Nanobody variants against an actinomycete (2Fe-2S)-binding protein

The target is a (2Fe-2S)-binding protein from Actinomycetes, possibly one domain of it.

Target sequence: MAHVLRQVTEDLILIAMGGRRVLAQADCPHRGGRLLFSHVNERTLRISCPLHLSSFDIVDGKVASGPACDPLRIHAVLPEEGELP

Starting nanobody: QVQLQESGGGLVQPGGSLRLSCAASGSISSLFGIGWYRQVPGKERELVATIFRGDVTYFADSARGRFTISRGNAKNTVYLQMNNLKPEDTAVYYCWSKRSVYSSDDTWGQGTQVTVSS

In silico complex, binder last:
């Protein structure tokens, strides 16, 4: 199983796993933890911020667990195939 | 490596509109993304708008609702339409492209000045 976390710009992170590729805010909405260093769960499609363990669904950005109140902002969904050279 | 050349900058009154153009030296369809940054002197560049592969667009909060980004018919040009301009939009606007998500050598144009002033 493979996943990709890549910083695209200062404000955008690419999260690729489970056949999905999304561009999301790069900092956790709770207190700005850098999501580049997150743990991911490919089975649940969730990303977990390492600072306070807020976790988010990458499909819709909803808070899955932890102290965050605001969803993760998903800015874009990229086409599935072959976009990562 | 594609080369980028901006045009369309200038002086405009608050509330006005301006269209920036970015001409690329080759096809832009294979790039991961192409779009616009801006920079106010003494500050870091900030992303304004981008077209990503698959025609997926992104806008910074400061631009959303006021700016649009599009491809030209010739496929080698990208436009930034800026409406309802405000003095805080004053900056040098740079065309920018990212070849791939793994690339660290993004390509930049030379910049075009936009000044919003009464």
């Amino acid at each position: 199983m493979a996943h990709v976390l890549r910083q695209v710009t200062e404000d955008l992170i690419l999260i690729a796993m489970g056949g999905r590729r999304v561009l999301a805010q790069a900092d956790c909405p709770h207190r700005g933890g850098r999501l580049l260093f997150s743990h991911v769960n490919e089975r649940t499609l969730r990303i977990s911020c390492p600072l306070h363990l807020s976790s988010f669904d990458i499909v819709d950005g909803k808070v899955a667990s932890g102290p965050a109140c605001d969803p993760l902002r998903i800015h874009a969904v990229l086409p599935e195939e072959g976009e990562l050279p | 490596q594609v080369q980028l050349q901006e045009s369309g900058g200038g002086l405009v009154q608050p509330g006005g509109s301006l269209r920036l153009s970015c001409a690329a030296s080759g096809s832009i369809s294979s790039l991961f993304g192409i779009g616009w940054y801006r920079q106010v002197p003494g500050k870091e560049r900030e992303l304004v708008a981008t077209i990503f592969r698959g025609d997926v667009t992104y806008f910074a909060d400061s631009a959303r609702g006021r700016f649009t980004i599009s491809r030209g018919n010739a496929k080698n040009t990208v436009y930034l339409q800026m409406n309802n301009l405000k003095p805080e939009d004053t900056a040098v606007y740079y065309c920018w492209s990212k070849r791939s998500v793994y690339s660290s050598d993004d390509t930049w144009g030379q910049g075009t000045q936009v000044t919003v002033s009464s």

The site spans target strands bearing R6, V8, L12, L14, R21, L23, H75, A76 and L78, plus loop residues including R73, P79, L84 and P85. Nanobody numbering is sequential rather than by an antibody scheme. All structures and binding outcomes here are computed, not measured. Each variant is made from, and compared with, the best design so far, called the parent.

1. Y58R in CDR2 is paired with V101F in CDR3. In the parent, Y58 rests on target L12 and H75, and V101 on target L14. Our calculations indicate that the pair disfavors complex formation. No reliable pose emerges. A charge beside a leucine or a bulky ring in valine's place could be responsible, but the two effects cannot be separated.

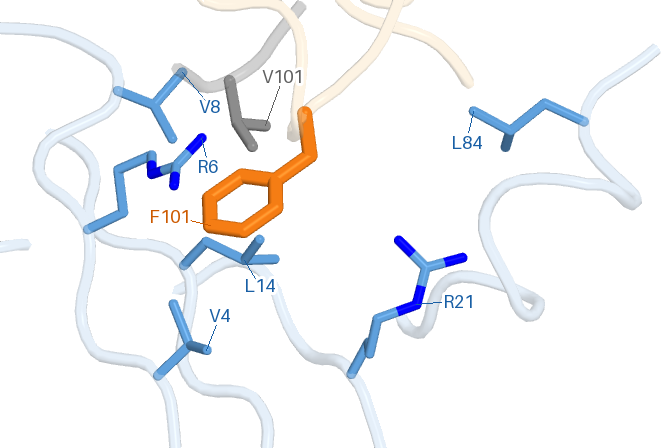
V101F near target R6, V8 and L14, with the old side chain gray, the new one orange and target residues blue. In every panel, a dashed line is a polar contact in that particular model; a bond that most other predictions lack is treated as absent in the text.

2. D55G changes a CDR2 residue with no steady target contact, and K98R changes a CDR3 lysine lying against target V8. With these replacements, the binder is expected to bind less tightly. The model cannot place it with confidence. Either a more flexible CDR2 or the larger charged group at 98 may be the cause.

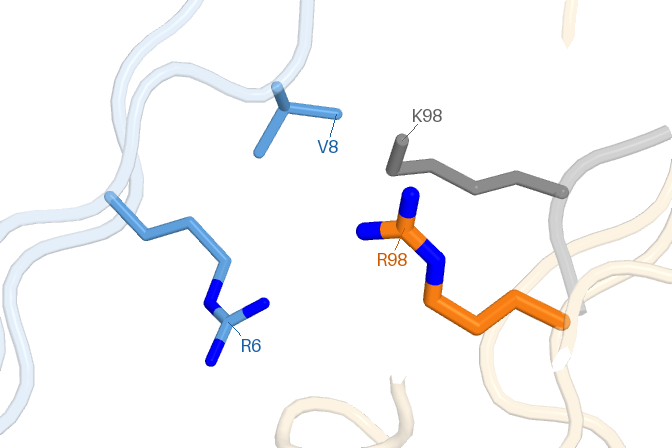
K98R beside target R6 and V8.

3. V56R replaces a CDR2 valine that sits on target A76 and L78. Following this replacement, predicted binding is reduced. The pose becomes uncertain, plausibly because a long, charged side chain suits this small nonpolar patch poorly.

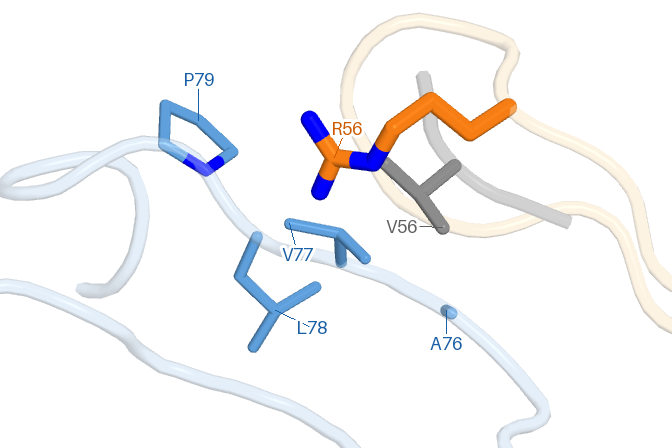
V56R with target A76, V77, L78 and P79.

4. Y102K replaces a CDR3 tyrosine touching target R6 and P85. The variant is predicted to bind about as well as the parent. K102 keeps the P85 contact but loses R6, while the binder's V101 now also reaches P85. The ring appears dispensable here, perhaps because its neighbor compensates. The starting design remains the parent.

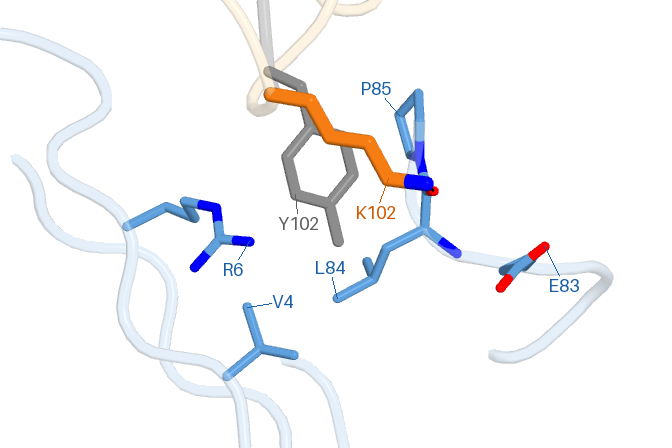
Y102K near target R6, L84 and P85.

5. K98R is now made alone, at the lysine that contacts target V8. The calculations indicate that it disfavors complex formation. Again there is no dependable pose, so K98R is enough to do harm without D55G. Since the positive charge is retained, the likelier problem is fitting the broad guanidinium group beside V8.

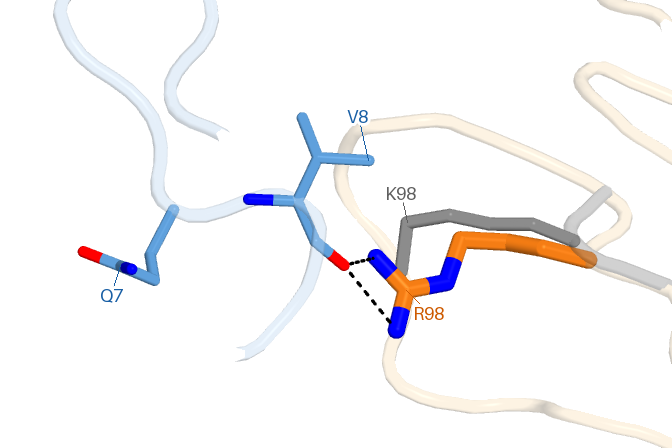
K98R next to target Q7 and V8.

6. R53Y in CDR2 comes with S100G in CDR3. R53 only grazes target L78, P79 and E83, while S100 lies against target P85. With both replacements, the binder is expected to bind much more tightly. Y53 packs against target P79, L84 and P85 and hydrogen-bonds to the backbone of E81. G100 scarcely reaches P85, and the binder's Y102 loses its contact there. An aromatic ring among prolines and a leucine is an appealing explanation, although this pair alone cannot assign the credit. This variant becomes the parent.

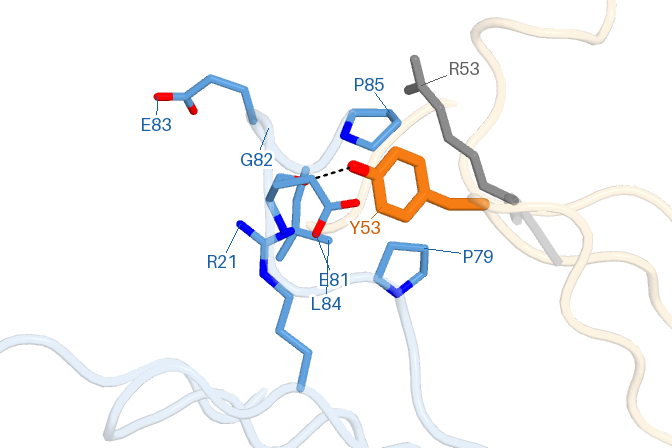
R53Y among target P79, E81, L84 and P85.

7. Y53K replaces the tyrosine that contacts target P79, L84, P85 and the E81 backbone. Following the replacement, predicted binding is greatly reduced. No trustworthy pose is found. Lysine probably lacks the flat face needed to cover these nonpolar residues, and it brings a charge near target R21.

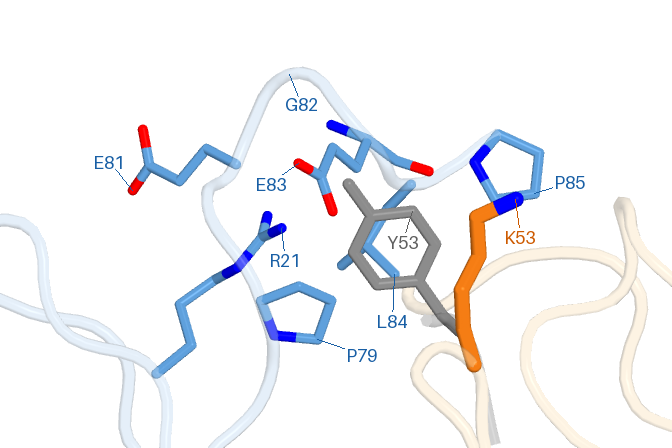
Y53K with target R21, P79, L84 and P85.

8. Y53S puts a small hydroxyl-bearing residue in place of the same ring on the target's P79–P85 loop. This variant is predicted to bind far worse. Its placement is unresolved. A hydroxyl alone seems insufficient, as serine has neither tyrosine's reach nor its packing surface.

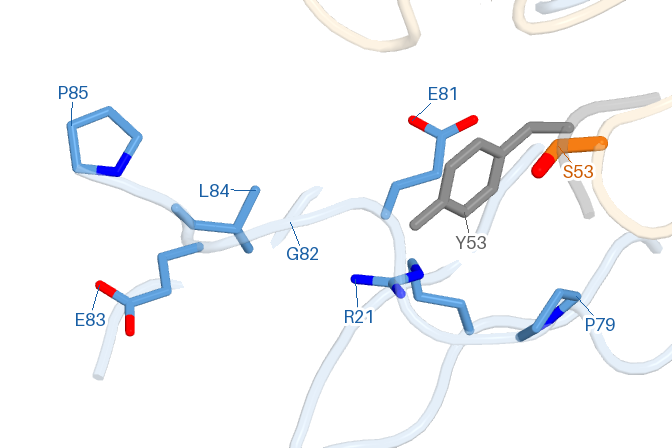
Y53S with target P79, E81, L84 and P85.

9. Y53Q offers a neutral amide where tyrosine meets target P79, L84 and P85. Our calculations indicate that it disfavors complex formation, though less severely than lysine or serine. Q53 hydrogen-bonds to target R21 and touches L84, but loses both prolines. The binder's F32 also loses P85, and its V101 loses both its L84 contact and a backbone hydrogen bond with P85. The new polar contact apparently cannot make up for this loosening around the target's tail.

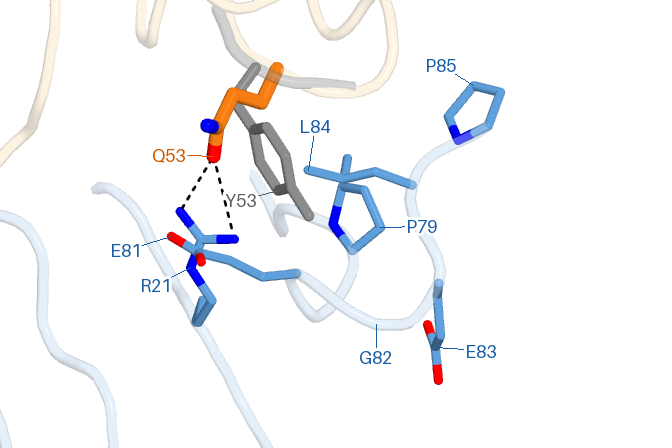
Y53Q near target R21, P79, L84 and P85.

10. Y53R restores the original arginine in place of the tyrosine packed on that loop, leaving G100 in place. With this reversal, the binder is expected to bind much less tightly, and no convincing pose remains. S100G alone therefore does not deliver the gain of variant 6. Like lysine, arginine seems poorly matched to this nonpolar surface.

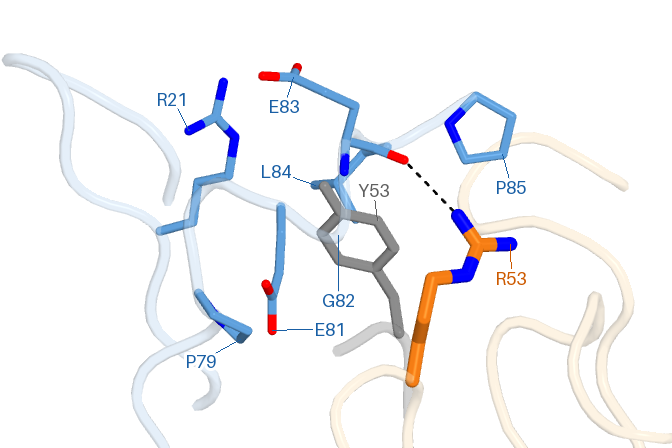
Y53R with target R21, P79, E83 and P85.

11. G100I adds a branched side chain where glycine only brushes target P85. Following the replacement, predicted binding is essentially unaltered. I100 packs against P85, while the binder's F52 loses target L12. There seems to be room for bulk here but no net benefit from it, and the parent is retained.

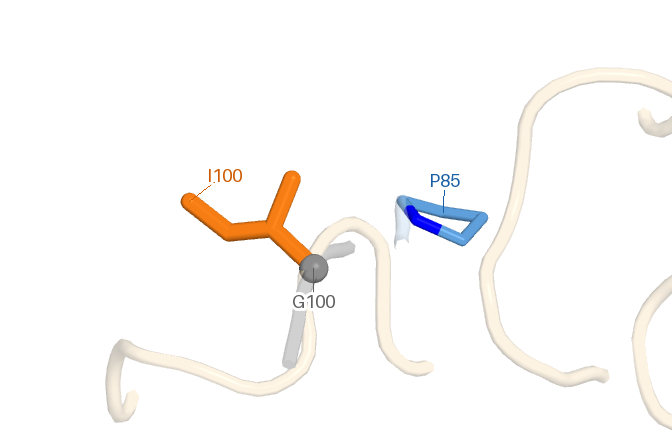
G100I beside target P85.

12. L31W and F32Y change adjacent CDR1 residues. L31 makes only glancing contact with target P85, whereas F32 nestles against target V8, L78 and P85. The variant is predicted to bind far worse. The model settles on no clear pose. A hydroxyl at 32 may be buried without a partner, or tryptophan may crowd the loop; neither is tested alone.

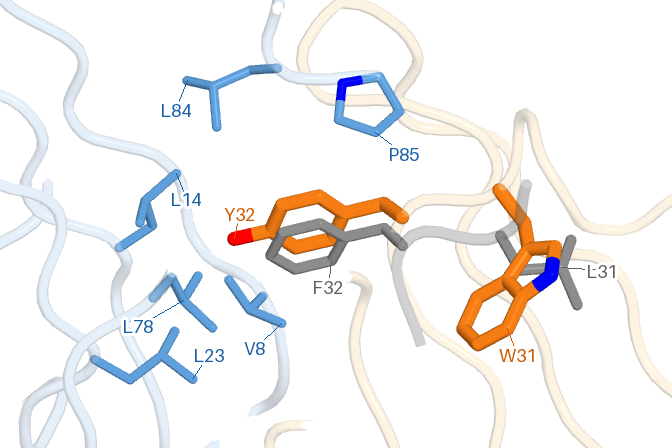
L31W and F32Y near target V8, L78 and P85.

13. Y53M and K98I place nonpolar side chains where Y53 meets target P79, L84 and P85 and K98 meets target V8. The calculations indicate that together they disfavor complex formation. The pose shifts, bringing M53 onto target A76 and L78, and I98 onto target R6, V8 and L14. The binder's F32 trades V8 and P85 for R21 and L23, its V56 loses L78, and its R99 gains a backbone-mediated hydrogen bond to R21. Losing hold of the target's tail may outweigh the new contacts, though neither replacement can be singled out.

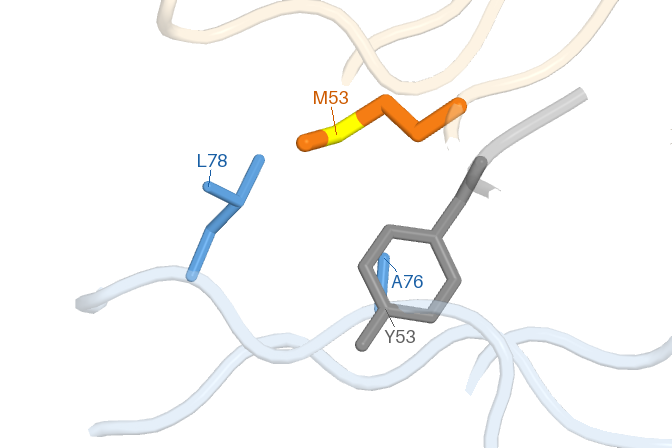
Y53M near target A76 and L78, with the old binder laid onto the new pose.

14. F52V and Y58F both lie in CDR2. F52 covers target V8, L12 and L23, and Y58 covers target L12 and H75. With this pair, the binder is expected to bind less tightly. V52 keeps only L12, while F58 keeps both partners and adds target D11. The binder shifts, so that its F32 and Y53 reach L23, its F32 and V56 leave L78, and its D61 loses a salt bridge to target R73. Shrinking residue 52 may leave a gap that the shift fills, but Y58F could also contribute.

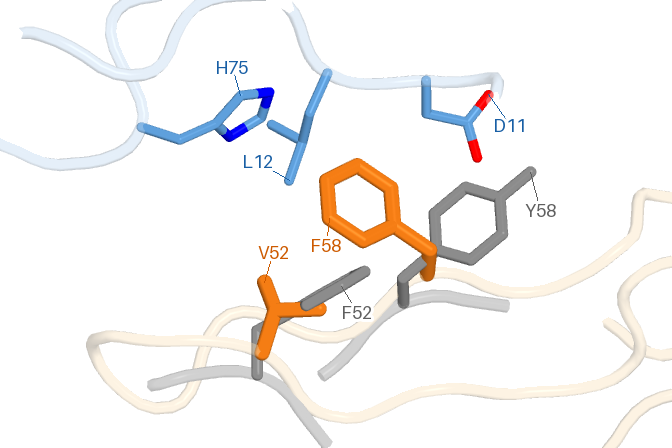
F52V and Y58F with target D11, L12 and H75, the old binder laid onto the new pose.

15. V56I accompanies Y58F. V56 touches target A76 and L78, and Y58 touches target L12 and H75. Following these replacements, predicted binding is reduced. Both new residues keep the same partners, and the only loss is between the binder's V101 and target R6, so the contacts do not really explain the result. Y58F is shared with variant 14, which hints that the hydroxyl matters without establishing it.

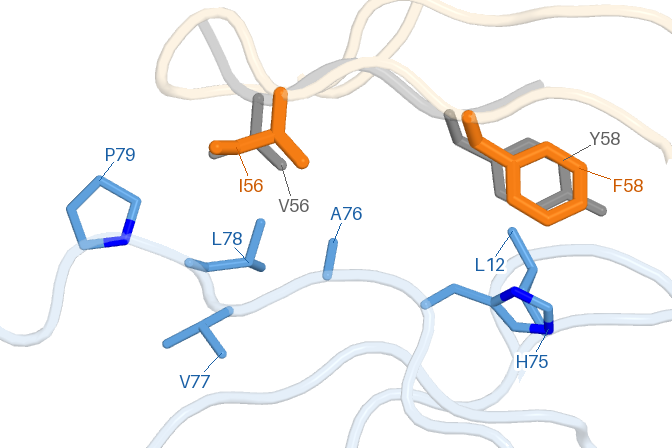
V56I and Y58F with target L12, H75, A76 and L78.

16. G100S returns serine to the position where glycine skims target P85. The variant is predicted to bind better. S100 itself still hardly meets P85. Elsewhere, the binder's Y102 gains target L84, and its framework E44 approaches the like-charged target E10. These contacts give no clear explanation. Serine may steady CDR3, but since isoleucine brings no gain, simply removing glycine is not enough. This variant becomes the parent.

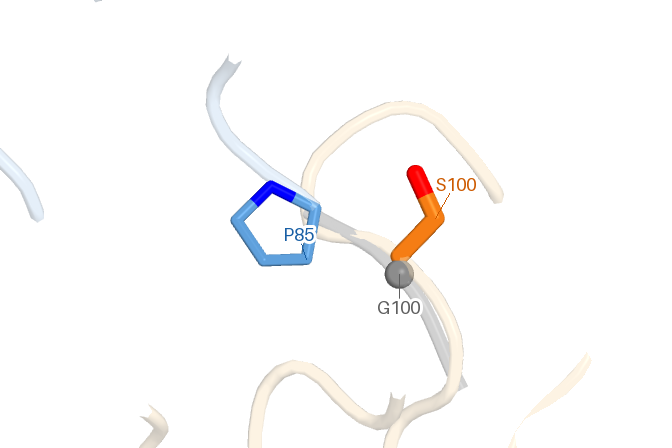
G100S beside target P85.

17. R99S shortens a CDR3 arginine that has only marginal contact with target P85. Our calculations indicate that it is roughly neutral toward complex formation. S99 is just as peripheral, suggesting that this side chain contributes little to the interface. The parent is retained.

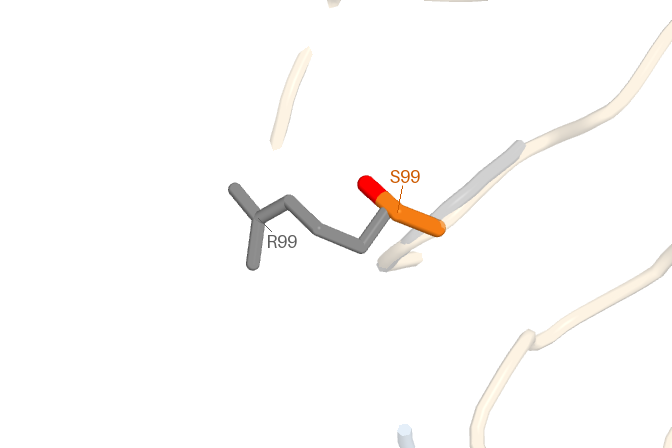
R99S, with no target residue close enough to be drawn.

The best design overall is variant 16: QVQLQESGGGLVQPGGSLRLSCAASGSISSLFGIGWYRQVPGKERELVATIFYGDVTYFADSARGRFTISRGNAKNTVYLQMNNLKPEDTAVYYCWSKRSVYSSDDTWGQGTQVTVSS

It differs from the start only by R53Y, which therefore accounts for the large predicted gain. In its confidently modelled interface, Y53 packs against target L78, P79, L84 and P85 and hydrogen-bonds to R21 and the P79 backbone.

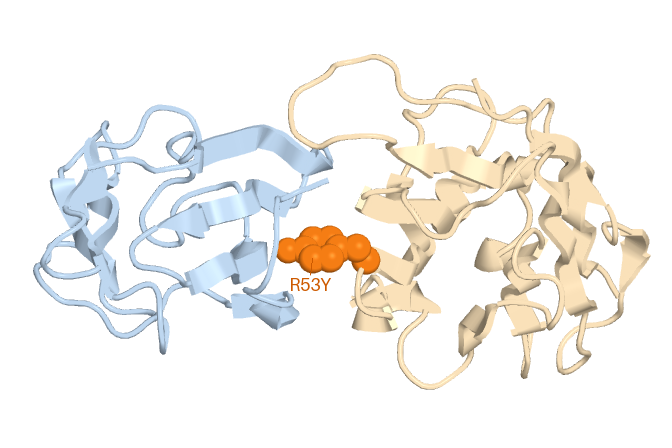
The final complex, with the target pale blue, the binder pale orange and the side chain that differs from the start shown as orange spheres.

The predictions favor a binder that covers the target's nonpolar strands while holding its proline-bearing tail. The clearest preference is for tyrosine at binder position 53, which combines a broad ring with hydrogen bonding; lysine, arginine, serine and glutamine all fare worse. The strands are covered by aromatic F32, F52 and Y58, with small nonpolar V56 on target L78 and V101 on target L14. Support for these residues comes mostly from paired replacements, so their individual requirements are less certain. Lysine is favored over arginine at 98, beside target V8, and serine over glycine at 100. Framework D61 supplies a salt bridge to target R73, while 99 and 102 each tolerate the one replacement tried. The predictions argue against positive charge at 53 or 56 and, more tentatively, against enlarging 31 and 32 together or trimming the CDR2 aromatics.